# Tuning a minibinder against an HTH hxlR-type domain-containing protein

The target, an HTH hxlR-type domain-containing protein: MLDPINNQCPVARALLVLGDRWALMILRDAFDGLRRFSELQKSLGLAKNILSSRLKLLVETGLLTLQPASDGSAYKEYVLTDKGRAVFPIVIGLRQWGEQFLFEAGETRSHLLDSAHGQPLQTLQVQAGDGRVVGPDDCLRRVVRHGVKPGRG

The starting 93-residue minibinder: GSRAEAARARRRFYGLLADPGASPDEVLDALDDHYEALSAIDEFDEAYQTVMDFEKAIPDDRLSPEQQAELMRIVESLLRADQAYMLRQLLGL

The binder's third and fourth helices face a site that includes the target's nonpolar Ala12, Leu15 and Leu16, its Arg21 and Trp22, and a loop and helix spanning Leu46 to Arg54.

All structures and outcomes here are computed rather than measured, so read every binding effect as a prediction. Each variant mutates the incumbent, the best binder so far.

## 1. Leu79Ser

Binder Leu79, in helix 4, rests against target Arg54. What does serine do to the interaction?

It loosens the predicted interaction. No reliable pose emerges, but serine is probably too small and polar to replace leucine against arginine's hydrocarbon stem.

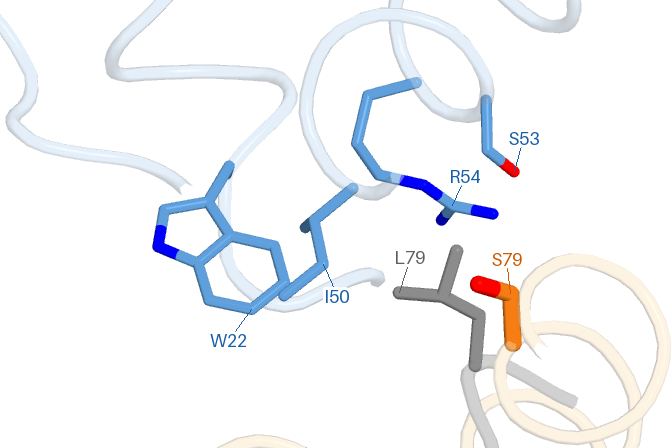
Leu79Ser, with the old side chain gray, the new one orange, and target Trp22, Ile50, Ser53 and Arg54 blue. These views use one predicted model apiece and draw its polar contacts as dashes; a bond that most other predictions lack is treated as absent in the text.

## 2. Phe44Arg, Asp45Ile and Leu91Tyr

Binder Phe44 grazes target Arg21, Asp45 forms a salt bridge with it, and Leu91 covers target Ala12 and Leu15. Any benefit from replacing all three?

None: they are a large predicted liability, with no dependable pose. Removing a negative charge and adding a positive one could repel Arg21, though any of the three may be responsible.

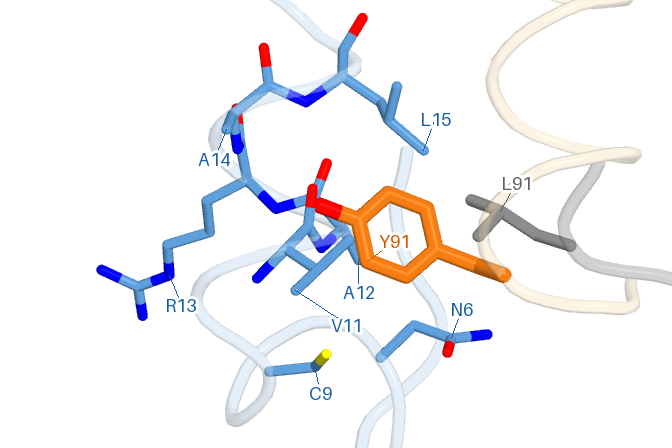
Leu91Tyr laid onto the earlier pose, near target Asn6, Ala12 and Leu15.

## 3. Leu87Ile

Binder Leu87, in helix 4, lies against target Leu15. Is isoleucine worse?

Yes, predicted binding is worse. Ile87 meets target Leu16 instead. Binder Met86 leaves target Asp20, while binder Glu76 gains a salt bridge to target Lys56. Branching nearer the backbone may suit this patch less well.

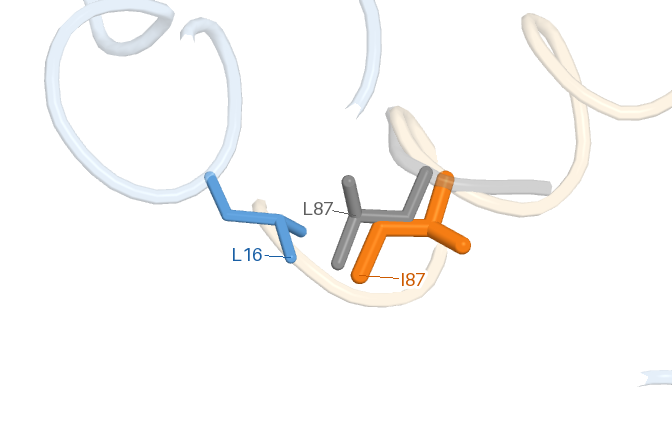
Leu87Ile beside target Leu16, with the old binder laid onto the new pose.

## 4. Glu55His

Binder Glu55, in helix 3, contacts target Ala47 and Lys48 and hydrogen-bonds to the Lys48 and Asn49 backbone and the Asn49 side chain. How does histidine affect the interaction?

It greatly loosens the modeled interaction, leaving the pose uncertain. Histidine probably cannot imitate a carboxylate accepting several hydrogen bonds at the start of a target helix.

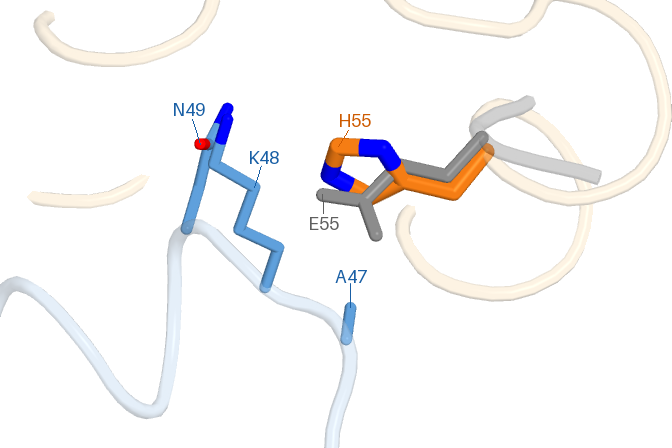
Glu55His beside target Ala47, Lys48 and Asn49.

## 5. Ala7Glu, Met72Arg and Val75Ala

Binder Ala7, in helix 1, has no steady target contact. In helix 4, Met72 touches target Asn49, and Val75 touches Asn49 and Ile50. Does this trio help binding?

Yes, there is a predicted benefit, and this becomes the incumbent. Ala75 keeps both partners, while Arg72 only brushes Asn49. Binder Val51 gains target Ala47, and binder Asp82 loses its packing against target Arg21 but keeps the salt bridge. The smaller alanine might let the helices settle, but its effect is not isolated.

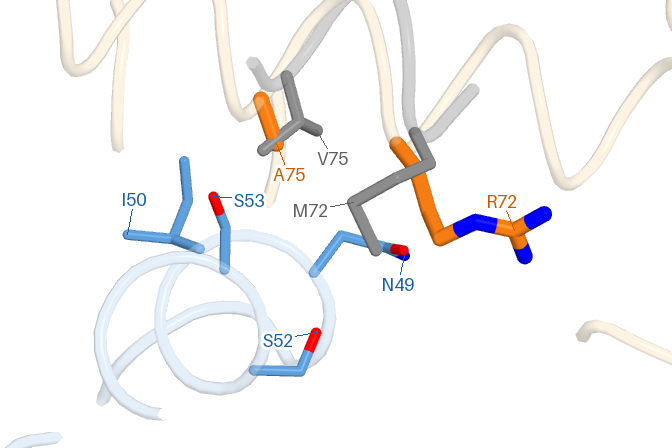
Val75Ala and Met72Arg near target Asn49, Ile50, Ser52 and Ser53.

## 6. Glu76Asp and Gln83Arg

In binder helix 4, Glu76 skims target Ser53 and Lys56, and Gln83 hydrogen-bonds to the target's Leu16 backbone. Is this variant worse than the incumbent?

Yes, it is predicted to be far worse. Yet Asp76 hydrogen-bonds to Ser53 and pairs with Lys56, while Arg83 keeps the backbone bond and reaches target Leu57. Binder Val51 and Leu79 switch partners, but the contacts do not explain the drop.

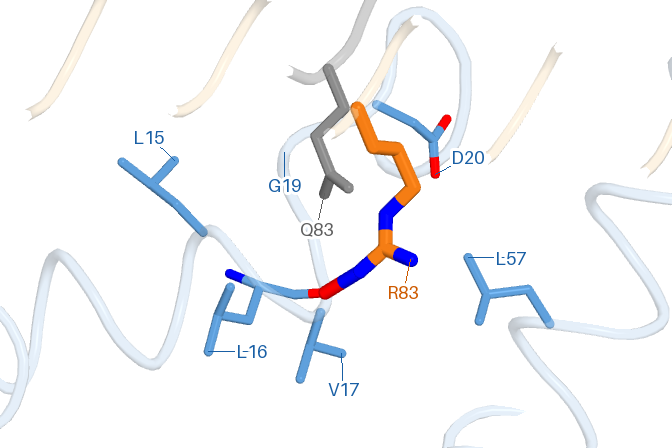
Gln83Arg near target Leu16, Asp20 and Leu57.

## 7. Leu87Val and Leu91His

Binder Leu87 sits on target Leu15, and Leu91 on target Asn6 and Ala12. What happens to the interaction?

It is predicted to loosen sharply. Val87 only grazes target Leu2, Asn6 and Leu16, and His91 scarcely reaches target Asp3 and Asn6. Lost hydrophobic coverage is a plausible cause, at either position or both.

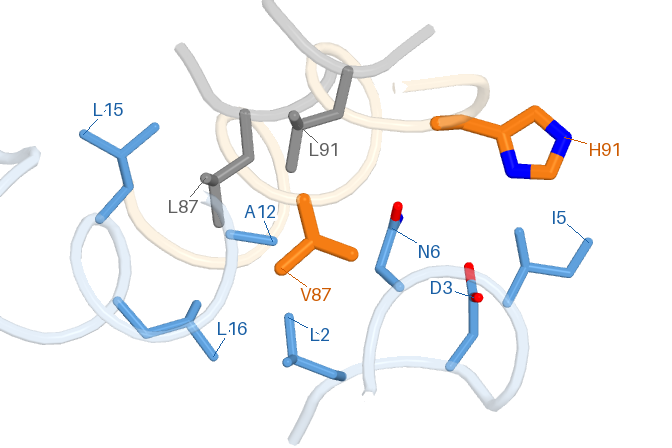
Leu87Val and Leu91His near target Asn6, Ala12, Leu15 and Leu16.

## 8. Arg72Met

Binder Arg72 makes glancing contact with target Asn49. Any benefit from restoring methionine?

No predicted benefit and no harm, so Arg72 stays. Met72 leans on target Ser53, and binder Glu76 pairs with target Lys56. This suggests that variant 5 owes its gain to Val75Ala, Ala7Glu or both.

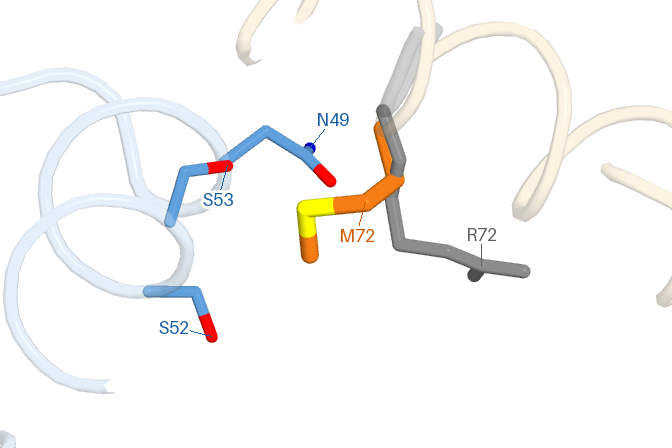
Arg72Met near target Asn49, Ser52 and Ser53.

## 9. Phe44Ala

Binder Phe44, in helix 3, lightly touches target Arg21. Does alanine make a worse binder?

Yes, far worse in the prediction, with no trustworthy pose. So light a contact hardly explains this, although the ring might support the binder's own structure.

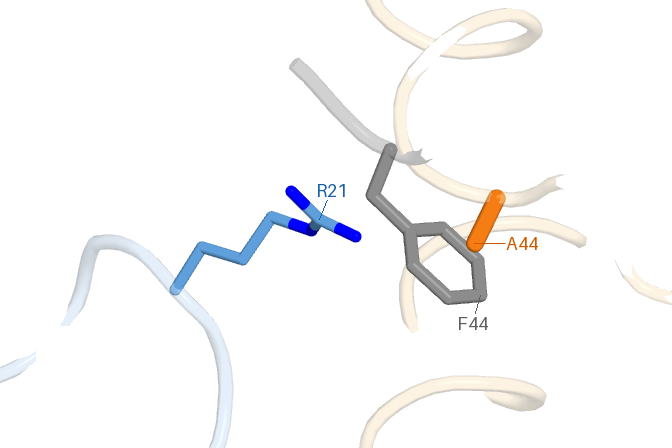
Phe44Ala beside target Arg21.

## 10. Ala75Leu and Leu90Tyr

Binder Ala75 nestles against target Asn49 and Ile50, and Leu90 against target Leu15. What do larger side chains do to the interaction?

They weaken it severely in the model, and no clear pose results. Leucine may crowd the target at position 75, but this variant cannot separate the two mutations.

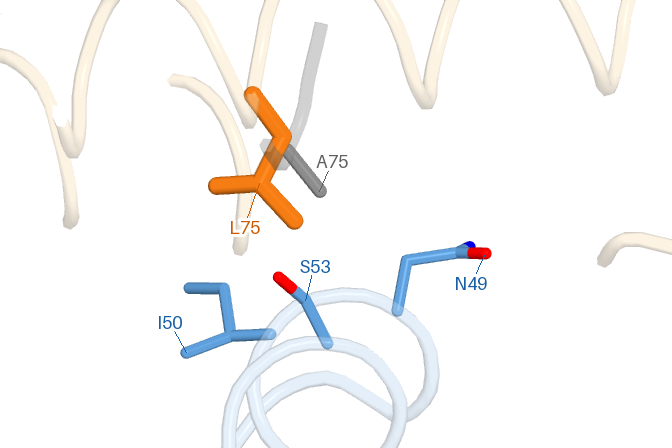
Ala75Leu near target Asn49, Ile50 and Ser53.

## 11. Asp82Gln

Binder Asp82, in helix 4, forms a salt bridge with target Arg21. Is anything gained with glutamine?

Nothing: it is a major predicted liability, and the pose is unresolved. Neutral glutamine cannot make a salt bridge, so the charge probably matters.

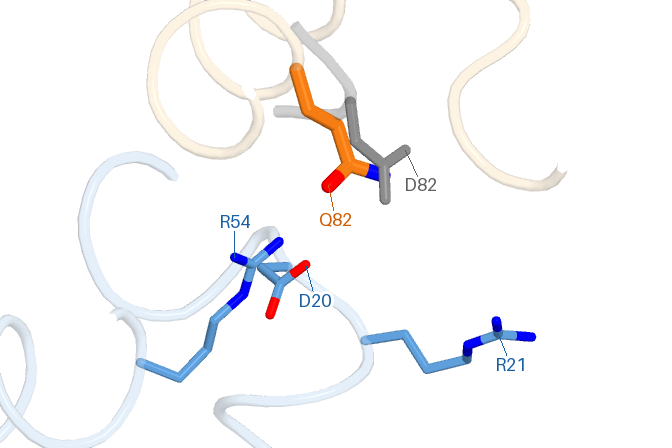
Asp82Gln near target Asp20, Arg21 and Arg54.

## 12. Tyr48Phe and Leu87Ala

Binder Tyr48, in helix 3, contacts target Arg21, Trp22 and Ile50 and hydrogen-bonds to Trp22. Binder Leu87 meets target Leu15. Is the trimmed variant worse?

Yes, computed binding is much worse. The pose shifts, with Phe48 on target Ile50 and Arg54, Ala87 on target Leu16, and binder Arg72 near the like-charged target Lys48. Losing the hydroxyl, the leucine's bulk or both may let the binder slide.

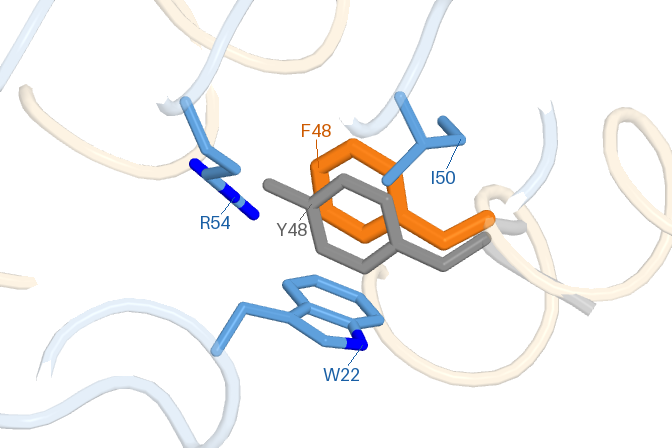
Tyr48Phe near target Trp22, Ile50 and Arg54, with the old binder laid onto the new pose.

## 13. Met52Leu

Binder Met52, in helix 3, touches Leu46 in a target loop. What does leucine do to the interaction?

It tightens the predicted interaction, giving a new incumbent. Leu52 rests on target Ala47 instead. A shorter, less flexible hydrophobic side chain may fit this loop more neatly.

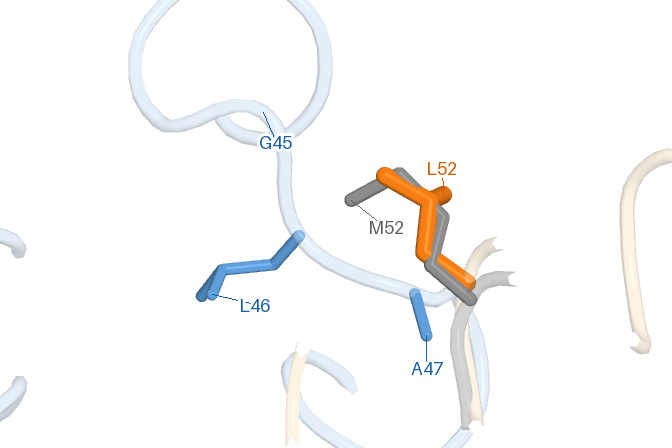
Met52Leu beside target Gly45, Leu46 and Ala47.

## 14. Leu52Gln, Arg72Gln and Glu76Asp

Binder Leu52 contacts target Ala47, while Arg72 and Glu76 brush target Asn49 and Ser53, respectively. Any binding benefit here?

None: predicted binding suffers badly. Gln52 touches target Ala47 and Ile50, Gln72 hydrogen-bonds to Asn49 and Ser53, and Asp76 bonds to Ser53. However, binder Tyr48 trades its bond to target Trp22 for one to Arg54, and binder Glu55 loses the Asn49 side chain. The new bonds may not repay those displaced.

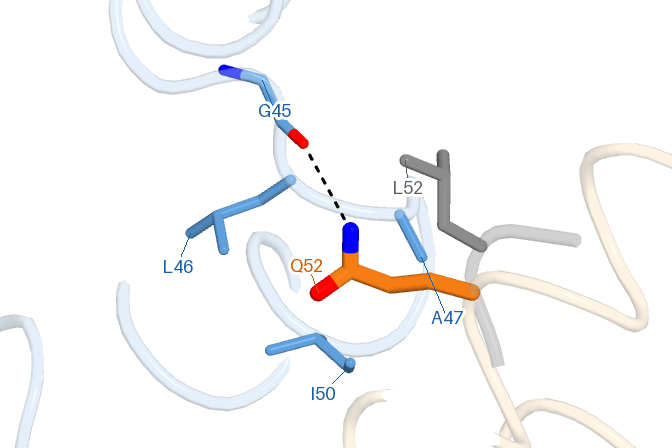
Leu52Gln near target Leu46, Ala47 and Ile50.

## 15. Leu90Tyr

Binder Leu90, late in helix 4, lies on target Leu15. Is tyrosine alone worse than the incumbent?

No, they are predicted to be comparable, and Leu90 stays. Tyr90 keeps Leu15 and adds target Gly19. The ring apparently has room, making Ala75Leu the likelier problem in variant 10.

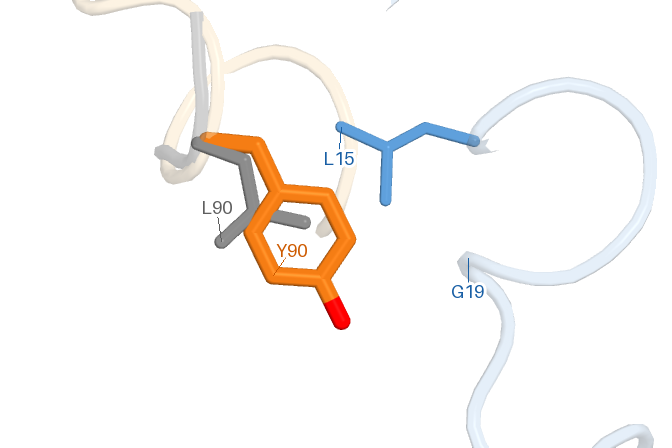
Leu90Tyr beside target Leu15 and Gly19.

## 16. Tyr35Val and Thr50Ser

Neither binder Tyr35, in helix 2, nor Thr50, in helix 3, steadily touches the target. What do these mutations do to the interaction?

They tighten it in the model, and both are kept. Neither new residue makes steady target contact, so the contacts offer no explanation. An effect on the binder's own packing is possible.

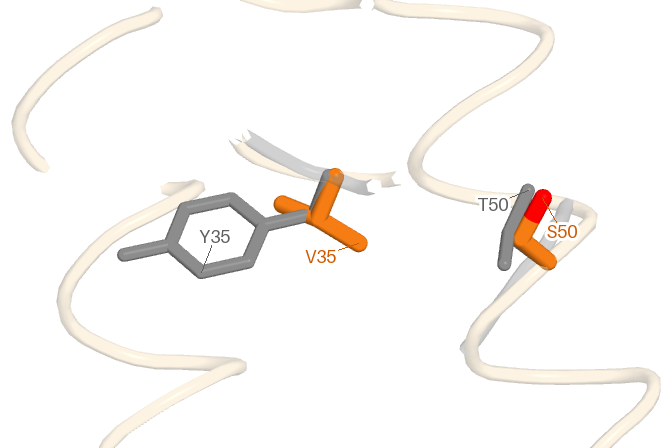
Tyr35Val and Thr50Ser, with no target residue close enough to draw.

## What this target wants

Variant 16 is the overall best, with far better predicted binding than the start. It carries Ala7Glu, Tyr35Val, Thr50Ser, Met52Leu, Met72Arg and Val75Ala.

Its sequence: GSRAEAERARRRFYGLLADPGASPDEVLDALDDHVEALSAIDEFDEAYQSVLDFEKAIPDDRLSPEQQAELRRIAESLLRADQAYMLRQLLGL

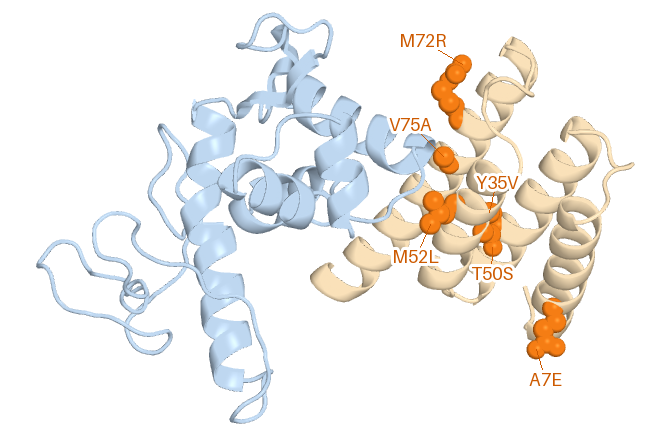
The final complex, with the target pale blue, the binder pale orange and side chains changed from the start as orange spheres.

The predictions favor acidic binder residues in particular places: Asp82 against target Arg21, and Glu55 at the backbone of target Lys48 and Asn49. Binder Asp45 and Asp60 add salt bridges, while Tyr48 and Gln83 hydrogen-bond to target Trp22 and Leu16, respectively, though none of these four is tested alone.

For packing, they favor binder leucines at 52, 79 and 87, and probably 91, along with phenylalanine at 44. Position 75 appears best kept small, while 72 accepts arginine or methionine and 90 accepts leucine or tyrosine.

They argue against neutralizing the acidic anchors, thinning the hydrophobic cover over target Leu15, or adding polar contacts around target Ser53 at the expense of existing ones.